Scientist: The target is the TATA-box-binding protein from Halobacteria, the factor that recognises promoter DNA as transcription begins. The chain used here may be only one domain of it.
Target sequence: MTDVELANIVGILDFHRELNLEAVAELLESSSVVSEVNYSPEENHWLQTRFRFNEGSKYVAFYRSGTCALVGCSSFEQLNQLVELVENAMEPVIRDTPSLDIKNLVCVGELSQKLNLTHLAIAAGLEHVEYEPEQFPGLIYRGNESDPVFLVFASGKVVITGATSRKEANQSFQDFTEKLVELGLRD
The binder is a 63-residue, three-helix minibinder.
Starting binder sequence: SEEAKELIKKVIDWAERKGFPENIAQSLLLGVGFYVADQTDDPEEIEEAADLVDKAVMEALRR

Predicted structure:
């Protein structure tokens, strides 16, 4: 019925060099666009930061291997803006142009009806489903190895992952919706 | 947002026990935020849950 919405992009920005995280922490503590810097090397191997972004902030984690993780952007426009902020703040340590790799594209769709997840698990076949409601209230559905993965909630909210674009995610969601009708799980 | 923290811990444990691929584990963590948003009308609780989830995804990435 409705198109899926892009909800979260997990990106990795690669600086192509190892990073001294203590030096990066000192650099970023002086930056006007960085609101938090947390480095506890006795407890973990990464540097956690928050970058000021619009009316809030975004987490950015830096690793000694020379990458940083960017989580929470809901559009590629937002992600590219955040990358620019990170690159500007990190300019003194950049030797080669950083490259961005998209690790996960997460979309959300709505079925507009509630679902019986136990019935779905049985009808779809247990080899296609992971459902342990005592651990997590959602059901994982995967049709084929190469297909996007669906996380299905009883509310009718569906999370789609593994697609390479919002358009692909939307098509996969429509196909999944038709599958549910064929299985008698949806009107 | 103690419910979100509890679910995040359960999801991490479940993903490790089942050996879920990284993208599935990330999607489960992000799913906690959506689940909490369906359970409350409080915008601060929704934002806090989303923030906790984004942090958990960031921490789960191995680099």
């Amino acid at each position: 019925m409705t198109d899926v919405e892009l909800a979260n992009i997990v990106g990795i920005l690669d600086f192509h060099r190892e990073l001294n995280l203590e030096a990066v922490a000192e650099l970023l503590e002086s930056s006007s666009v960085v609101s938090e810097v947390n480095y506890s090397p006795e407890e973990n191997h990464w540097l956690q930061t928050r970058f000021r972004f619009n009316e809030g902030s975004k987490y950015v984690a830096f690793y000694r291997s020379g990458t940083c993780a960017l989580v929470g952007c809901s559009s590629f426009e937002q992600l590219n803006q955040l990358v620019e902020l990170v690159e500007n703040a990190m300019e003194p340590v950049i030797r080669d142009t950083p490259s961005l790799d998209i690790k996960n594209l997460v979309c959300v769709g709505e079925l507009s009806q509630k679902l019986n997840l136990t019935h779905l698990a049985i009808a779809a076949g247990l080899e296609h489903v992971e459902y342990e409601p005592e651990q997590f209230p959602g059901l994982i559905y995967r049709g084929n190895e190469s297909d996007p993965v669906f996380l299905v909630f009883a509310s009718g909210k569906v999370v789609i992952t593994g697609a390479t674009s919002r358009k692909e995610a939307n098509q996969s969601f429509q196909d999944f919706t038709e599958k549910l009708v064929e299985l008698g799980l949806r009107d | 947002s103690e419910e979100a923290k509890e679910l995040i811990k359960k999801v991490i444990d479940w993903a490790e026990r089942k050996g879920f691929p990284e993208n599935i584990a990330q999607s489960l963590l992000l799913g906690v935020g959506f689940y909490v948003a369906d359970q409350t009308d409080d915008p601060e609780e929704i934002e806090e849950a989303a923030d906790l989830v984004d942090k958990a995804v960031m921490e789960a990435l191995r680099r």
What does the site on the target look like?

Colleague: Mostly a sheet with loops at its edges. The target's strands offer greasy side chains such as V10, V71, V106, V108, L151 and V159, with polar or charged ones among them: N8, R50, K103, N104, K157. The loops add W46, F136, P137 and an acidic stretch, E130, E132 and E134. Everything we discuss, structures and outcomes alike, is computed; no assay stands behind it. Each variant is compared with the parent, the best design so far.

Scientist: Start with K18W + D54M + L61W, one substitution in helix 1 and two in helix 3. Would that leave the binder holding the target any differently from the parent?

Colleague: Yes, far more weakly, by prediction. In the parent, binder K18 forms salt bridges with target E130 and E132, D54 hydrogen-bonds to N8 and packs against V71, and L61 packs against V10. The variant has no reliable modelled placement, so its new contacts can't be read. Losing a positive charge opposite two acids may contribute, but the three changes can't be separated. The parent stays.

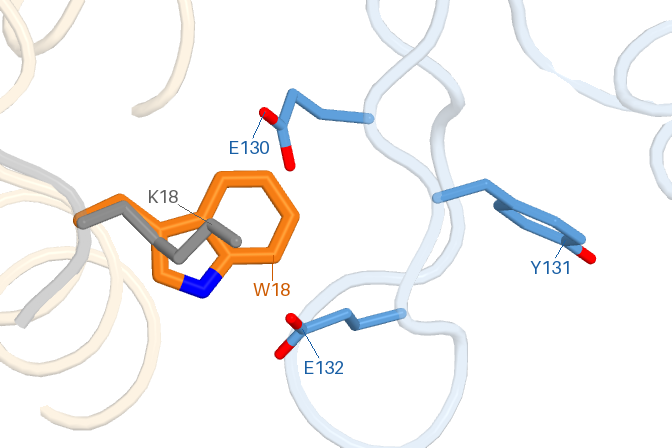
Close-up of K18W laid onto the earlier design's pose, with the old side chain gray, the new one orange and target residues E130, Y131 and E132 blue. These views use one predicted model apiece and draw its polar contacts as dashes; the text counts only contacts that most of the models share.

Scientist: So if I introduce L28F + D38Q in helix 2 and L61I in helix 3, does binding go down?

Colleague: Yes, the predicted drop is large. Binder L28 sits against target F136, I140 and L151; D38 hydrogen-bonds to S155 and pairs with the positive charge of K157; L61 touches V10. Again the model gives no trustworthy pose. Glutamine can't replace aspartate's charge beside K157, which may be part of the problem, though the bulkier F28 could be too. The parent is unchanged.

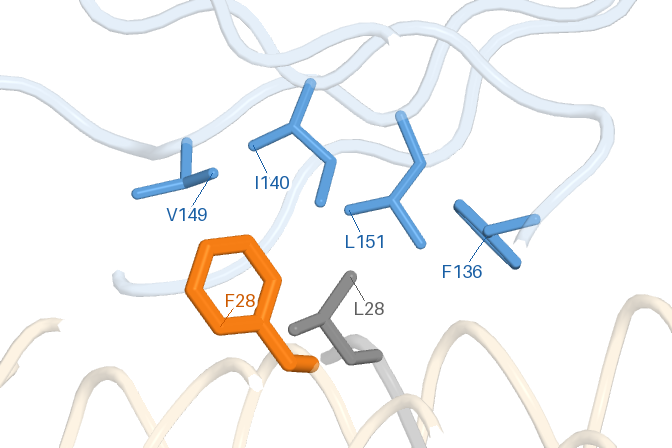
Close-up of L28F, with target residues F136, I140, V149 and L151.

Scientist: I wonder if you could help me understand the effect of Q26I, in helix 2, on how well the binder recognises the target.

Colleague: Recognition is predicted to improve. Binder Q26 packs against target V10 and hydrogen-bonds to N104; I26 makes only faint contact with both. Elsewhere, binder E22 gains a salt bridge with K103 and D54 reaches Y59, while M58 loses V60. The local contacts don't explain the gain, though the new charge pair may help. Q26I is carried forward, and this variant becomes the parent.

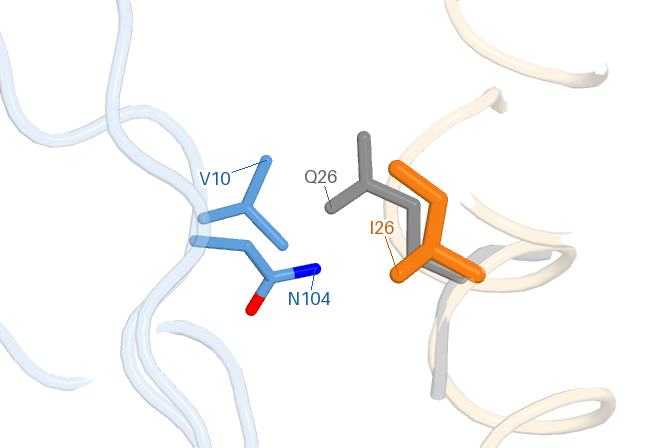
Close-up of Q26I, with target residues V10 and N104.

Scientist: Does R62S, near the C-terminal end, help or hurt?

Colleague: It hurts, according to the prediction. R62 has no steady contact with the target, whereas S62 hydrogen-bonds to target H45 through both backbone and side chain, and packs against H45, W46 and Y63. But three neighbours lose out: binder D51 its hydrogen bond to Y59, D54 its hydrogen bond to N8, and R63 its packing on Y63. Those losses may outweigh the gains. R62 stays.

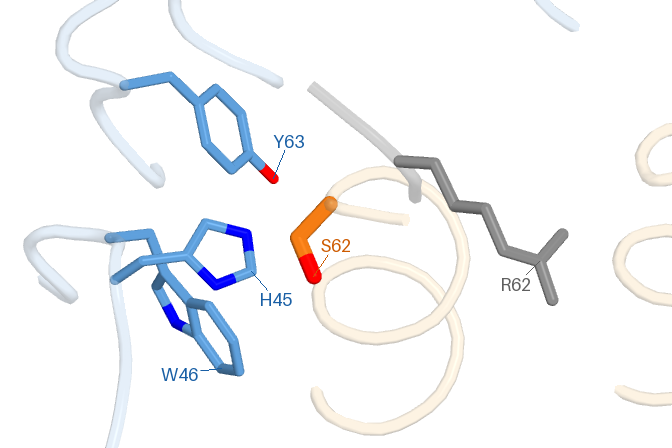
Close-up of R62S, with target residues H45, W46 and Y63.

Scientist: Is D54M + M58I, both in helix 3, deleterious to binding of the target?

Colleague: Yes, deleterious by prediction. M54 still packs against target Y59 and V71 but gives up aspartate's hydrogen bond to N8. I58 keeps A61, loses Q48 and Y59, and gains W46 plus a backbone hydrogen bond to Y63. Binder S27 also picks up a hydrogen bond to N104, and K55 packs against Q48. With gains and losses this mixed, the contacts don't say which substitution costs more. The parent keeps D54 and M58.

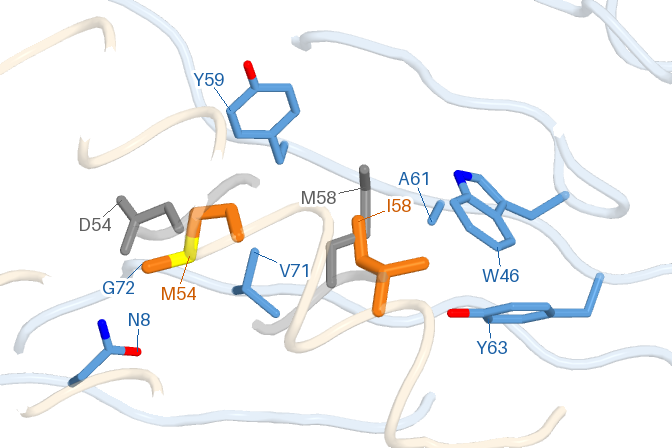
Close-up of D54M and M58I, with target residues N8, W46, Y59, A61, Y63, V71 and G72.

Scientist: Weaker or stronger: the binder with D51V, also in helix 3?

Colleague: Weaker, in the predictions. Binder D51 forms a salt bridge with target R50 and both hydrogen-bonds to and packs against Y59. V51 keeps only the packing, and nearby D54 loses its hydrogen bond to N8. This is a single substitution, so the likely reason is fairly clear: valine has no charge to offer R50. D51 stays.

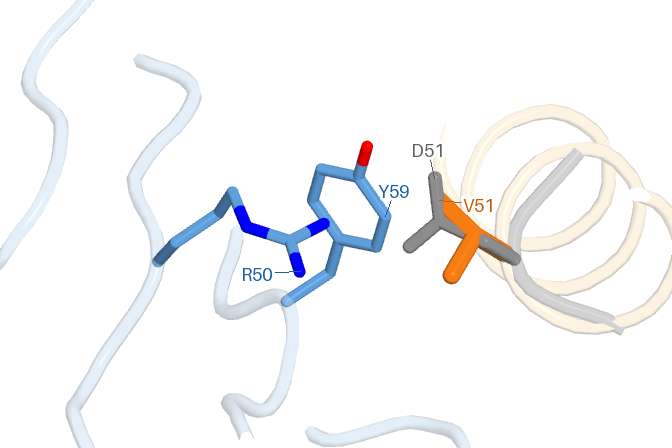
Close-up of D51V, with target residues R50 and Y59.

Scientist: Would L28Y + V57L + R63A, spread over helix 2, helix 3 and the C-terminal loop, leave the binder holding the target any differently from the parent?

Colleague: Yes, far more weakly as modelled. Binder L28 packs against target F136, I140 and L151, V57 against V71, and R63 against I12 and Y63, despite lying near the like-charged K103. The variant has no dependable pose. Tyrosine brings a polar hydroxyl to a greasy spot, a possible cause, but the other two changes may matter as much. The parent is kept.

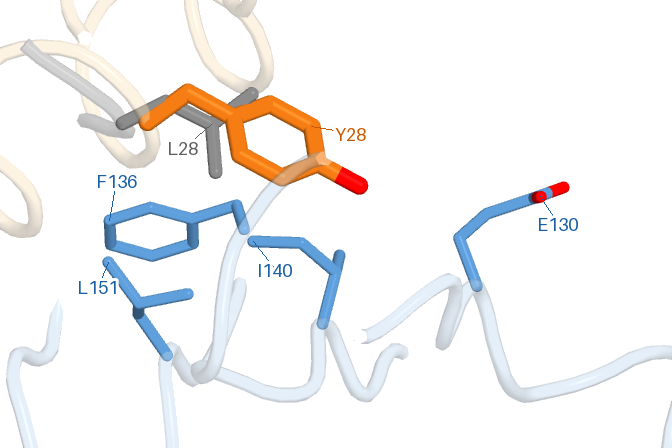
Close-up of L28Y, with target residues E130, F136, I140 and L151.

Scientist: So if I introduce L61A + R63Q, at the end of helix 3 and just beyond, does binding go down?

Colleague: Yes, it is predicted to drop. L61 packs against target V10 and K103; A61 loses V10, though it keeps K103 and adds a backbone hydrogen bond to it. Q63 holds none of arginine's packing on I12 and Y63. Binder R62 takes up some contact with Y63, while L28 loses L151. Shorter side chains probably leave this edge less well covered. Neither substitution is kept.

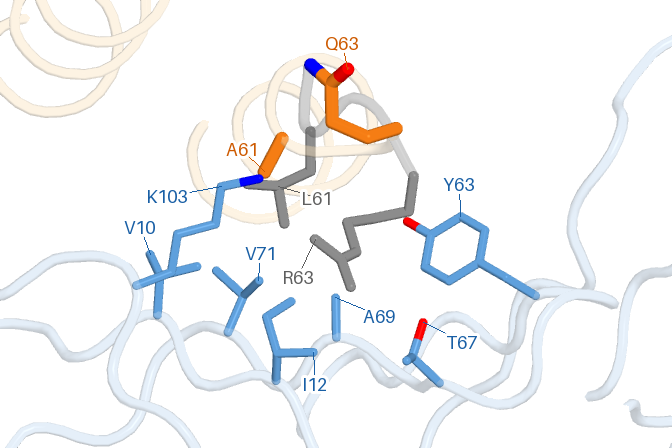
Close-up of L61A and R63Q, with target residues V10, I12, Y63, T67, A69, V71 and K103.

Scientist: I wonder if you could help me understand the effect of K10R + V11T in helix 1 and S27A in helix 2 on recognition.

Colleague: Recognition improves, again as a prediction. R10 still packs against target Q135 but loses lysine's hydrogen bond to the backbone of E134. T11 keeps F136. A27 keeps its packing on T161 without serine's hydrogen bond. Binder L7 gains P137, and V32 loses F136. On contacts alone this looks no better, so the gain is unexplained and can't be assigned to one change. All three go forward in the new parent.

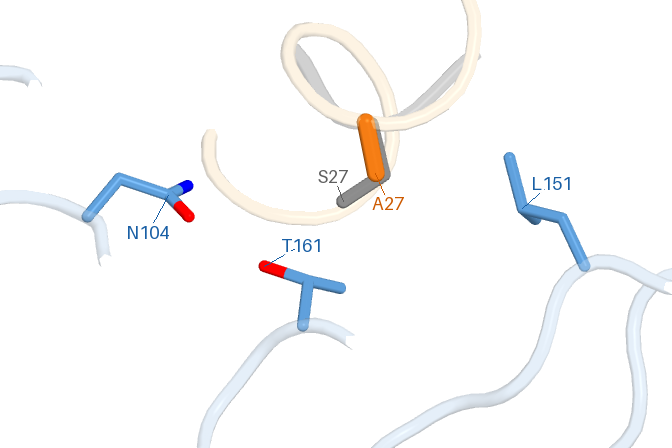
Close-up of S27A, with target residues N104, L151 and T161.

Scientist: Does L7M + F20W, in helix 1 and the loop after it, help or hurt?

Colleague: It hurts, the model suggests. M7 loses leucine's packing on target P137. W20 keeps phenylalanine's contacts with E130 and I140 and adds R142. So the visible loss is at position 7, but the wider tryptophan may carry a cost the contacts don't show. The parent keeps L7 and F20.

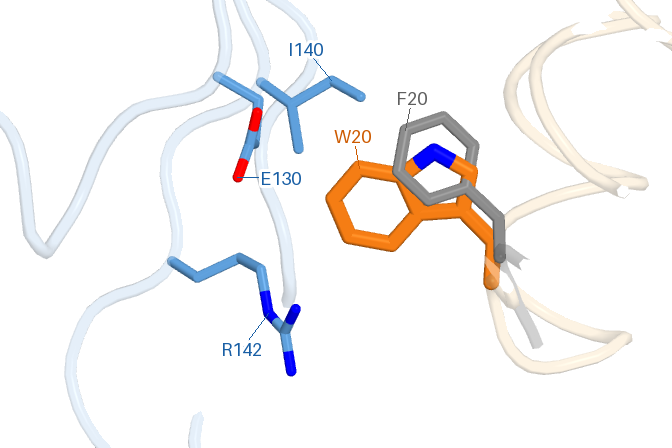
Close-up of F20W, with target residues E130, I140 and R142.

Scientist: Is K18I + V32M + D38R, one substitution in helix 1 and two in helix 2, deleterious to binding?

Colleague: Yes, strongly so by prediction. Binder K18 pairs with target E130 and E132, D38 pairs with K157, and V32 only grazes F136. No convincing pose emerges for the variant. Charge offers a plausible reason: isoleucine drops a positive charge facing acids, and D38R sets a positive charge near a lysine. V32M can't be cleared, though. The parent stands.

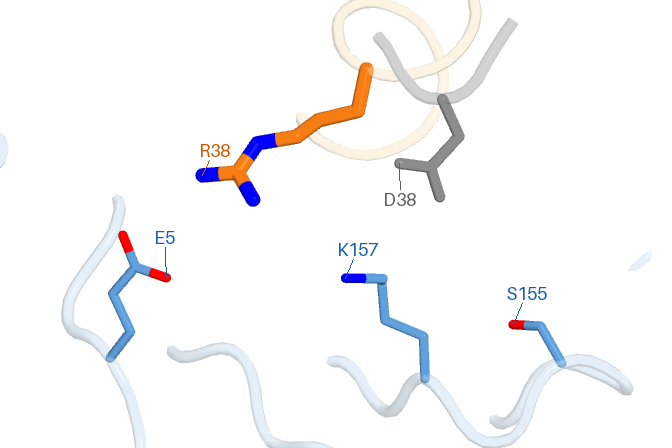
Close-up of D38R, with target residues E5, S155 and K157.

Scientist: Weaker or stronger: the binder with W14Y, in helix 1?

Colleague: Neither; the predicted binding is about the same. Y14 still packs against target E132, Q135 and F136, but loses I140 and tryptophan's hydrogen bond to E132. Binder R17 exchanges a hydrogen bond to Q135 for a salt bridge with E132. Another aromatic ring seems to serve well enough here. With no gain, W14 remains in the parent.

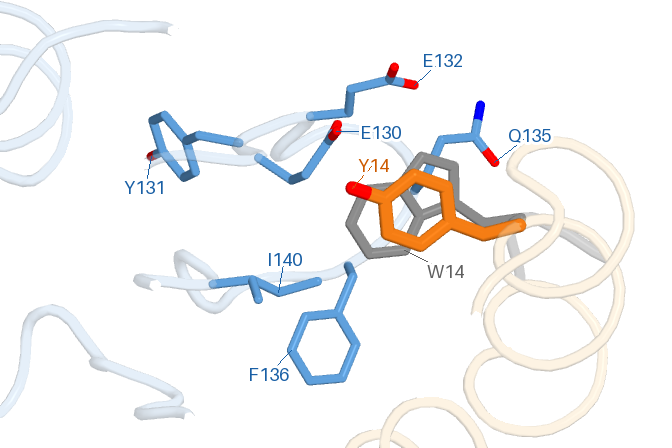
Close-up of W14Y, with target residues E130, Y131, E132, Q135, F136 and I140.

Scientist: Would R10Y in helix 1 + F34S in helix 2 leave the binder holding the target any differently from the parent?

Colleague: Yes, far more weakly, the predictions say. Y10 does well locally, packing against target Q135 and hydrogen-bonding to it and to E132. F34 packs against A7, V108 and V159; S34 loses all three and instead hydrogen-bonds to K157 through backbone and side chain. Binder D38 gains packing on K157, while L7, T11 and W14 lose P137, F136 and Q135 respectively. A small polar residue in a greasy spot is the likelier culprit, though the pair was changed together. Neither is kept.

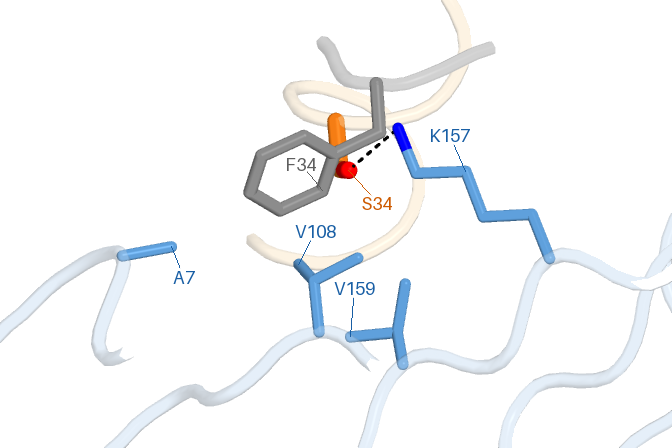
Close-up of F34S, with target residues A7, V108, K157 and V159.

Scientist: So if I introduce L28Y + L30T in helix 2 and V57W in helix 3, does binding go down?

Colleague: Yes, with a large predicted drop. The parent's L28 covers target F136, I140 and L151, L30 covers N8 and V106, and V57 covers V71. The variant gives no pose worth reading. More polar side chains at 28 and 30 may suit those greasy surroundings poorly, but bulky W57 is also a candidate. The parent is unchanged.

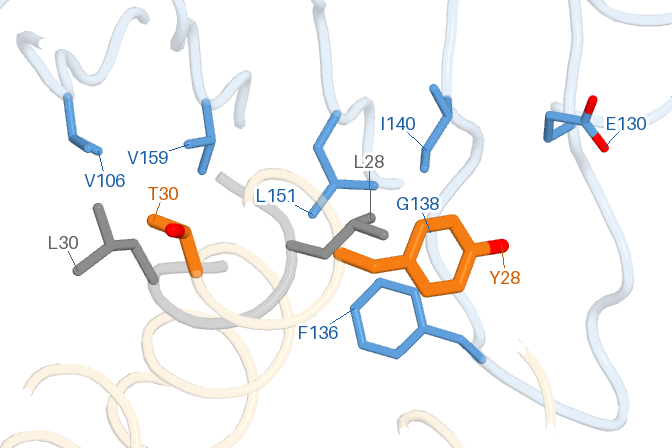
Close-up of L28Y and L30T, with target residues V106, E130, F136, G138, I140, L151 and V159.

Scientist: I wonder if you could help me understand the effect of F20Y + L28M + M58I, in the first loop, helix 2 and helix 3, on recognition.

Colleague: Recognition is predicted to improve. Y20 keeps target E130 and I140, adds R142, and hydrogen-bonds to E130. M28 keeps all of leucine's contacts. I58 loses Q48 but holds Y59 and A61 and gains W46 and V71. Binder V32 regains F136. Against that, W14 loses its hydrogen bond to E132, K18 its salt bridge with E132, and N23 a backbone hydrogen bond to N104. Tyrosine's added polar contact may help, but the credit is shared. All three enter the new parent.

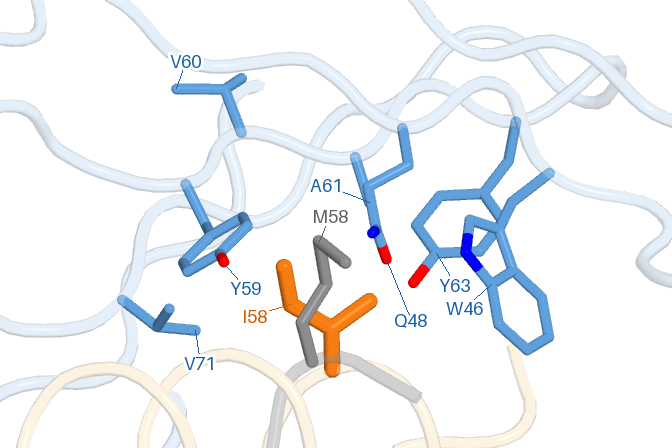
Close-up of M58I, with target residues W46, Q48, Y59, V60, A61, Y63 and V71.

Scientist: Does L30V in helix 2 + D54M in helix 3 help or hurt?

Colleague: It helps, by prediction. V30 keeps leucine's packing on target N8 and V106. In this parent D54 touches only Y59, with no hydrogen bond to N8 left to lose; M54 packs against N8, Y59, V71 and G72. Binder I26 gains N104, and F34 gains A7 but loses V159. The longer, greasier methionine probably accounts for the wider contact at 54, though the pair isn't separated. Both are carried into the new parent.

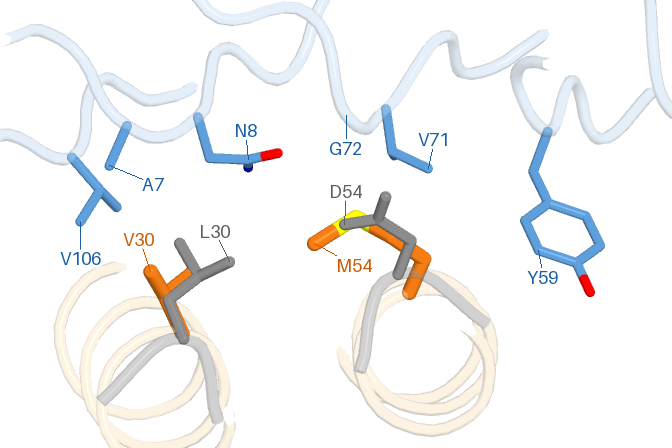
Close-up of L30V and D54M, with target residues A7, N8, Y59, V71, G72 and V106.

Scientist: Is K18E in helix 1 + G31A in helix 2 deleterious to binding of the target?

Colleague: Yes, deleterious in the predictions. K18 forms a salt bridge with target E130; E18 puts a negative charge beside that same acid. A31 packs against F153 and V159, which glycine merely grazes, but binder A27 loses L151. Like charges at position 18 are the likeliest reason, without proof that G31A is harmless. The parent keeps K18 and G31.

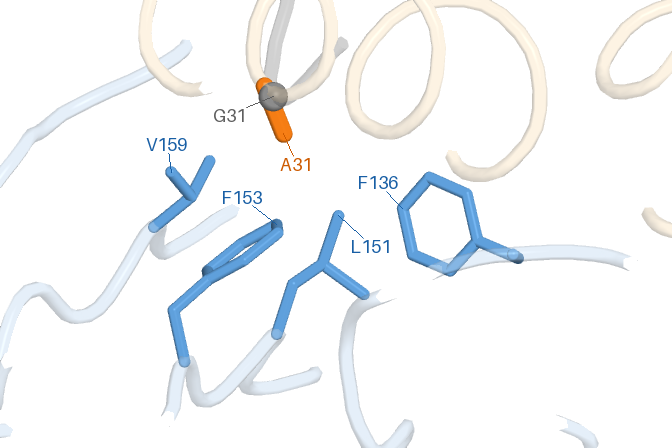
Close-up of G31A, with target residues F136, L151, F153 and V159.

Scientist: Weaker or stronger: the binder with R10K in helix 1 and N23S + F34L in helix 2?

Colleague: Neither; predicted binding is about the same. K10 keeps arginine's packing on target Q135 and its hydrogen bond to the backbone of E134. S23 still grazes N104 and T161, losing a faint touch on G162. L34 keeps V108 but loses A7 and K157, while binder D38 gains a hydrogen bond to S155 and a salt bridge with K157. Those changes may offset each other. The parent stays.

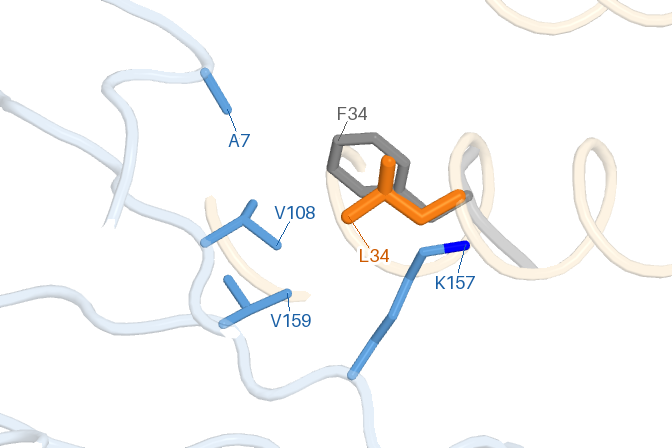
Close-up of F34L, with target residues A7, V108, K157 and V159.

Scientist: Which design is best overall, then?

Colleague: The parent from L30V + D54M, predicted to bind far better than the start. It carries K10R, V11T, F20Y, Q26I, S27A, L28M, L30V, D54M and M58I.
Final binder sequence: SEEAKELIKRTIDWAERKGYPENIAIAMLVGVGFYVADQTDDPEEIEEAADLVMKAVIEALRR

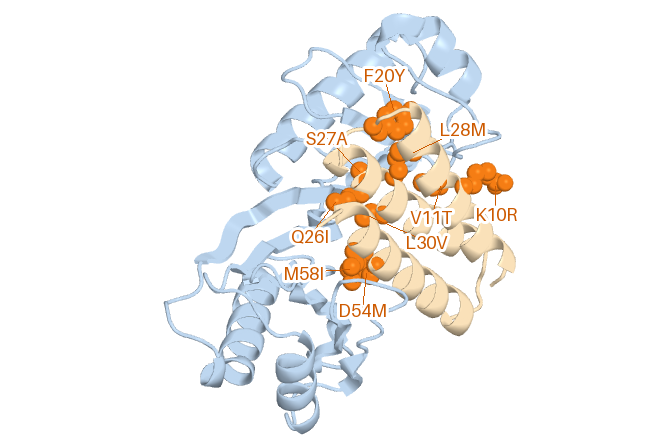
The whole final complex, with the target pale blue, the binder pale orange and the side chains that differ from the start as orange spheres.

Scientist: What does this target want from a binder?

Colleague: The predictions favor matching each patch of the site. Facing the target's acidic loop, keep a positive charge at 18: tryptophan, isoleucine and glutamate all appear in losing variants, though never alone. Position 14 accepts tryptophan or tyrosine, and tyrosine at 20 came with a gain.

Along helix 2, keep the side chains greasy. Position 28 favors leucine or methionine; phenylalanine and tyrosine appear only in variants that fared far worse, always with other changes. Valine works at 30, and isoleucine at 26 is the one gain isolated to a single substitution. At 34, phenylalanine or leucine looks acceptable, and serine looks risky.

Acids belong where the target is positive. D51, facing R50, has the clearest support, because D51V was tried alone. D38, near K157, is probably worth keeping too, though it was only ever changed in company.

On helix 3, keep V57 and L61, whose replacements all sat in losing combinations. Methionine at 54 and isoleucine at 58 depend on context: together they lost in an early parent, then each joined a later gain. At the C-terminal end, leave R62 alone, and probably R63.

Above all, avoid like charges facing each other and polar side chains on greasy strands, and don't judge a substitution by its local contacts alone: R62S gained several and was still predicted to bind worse.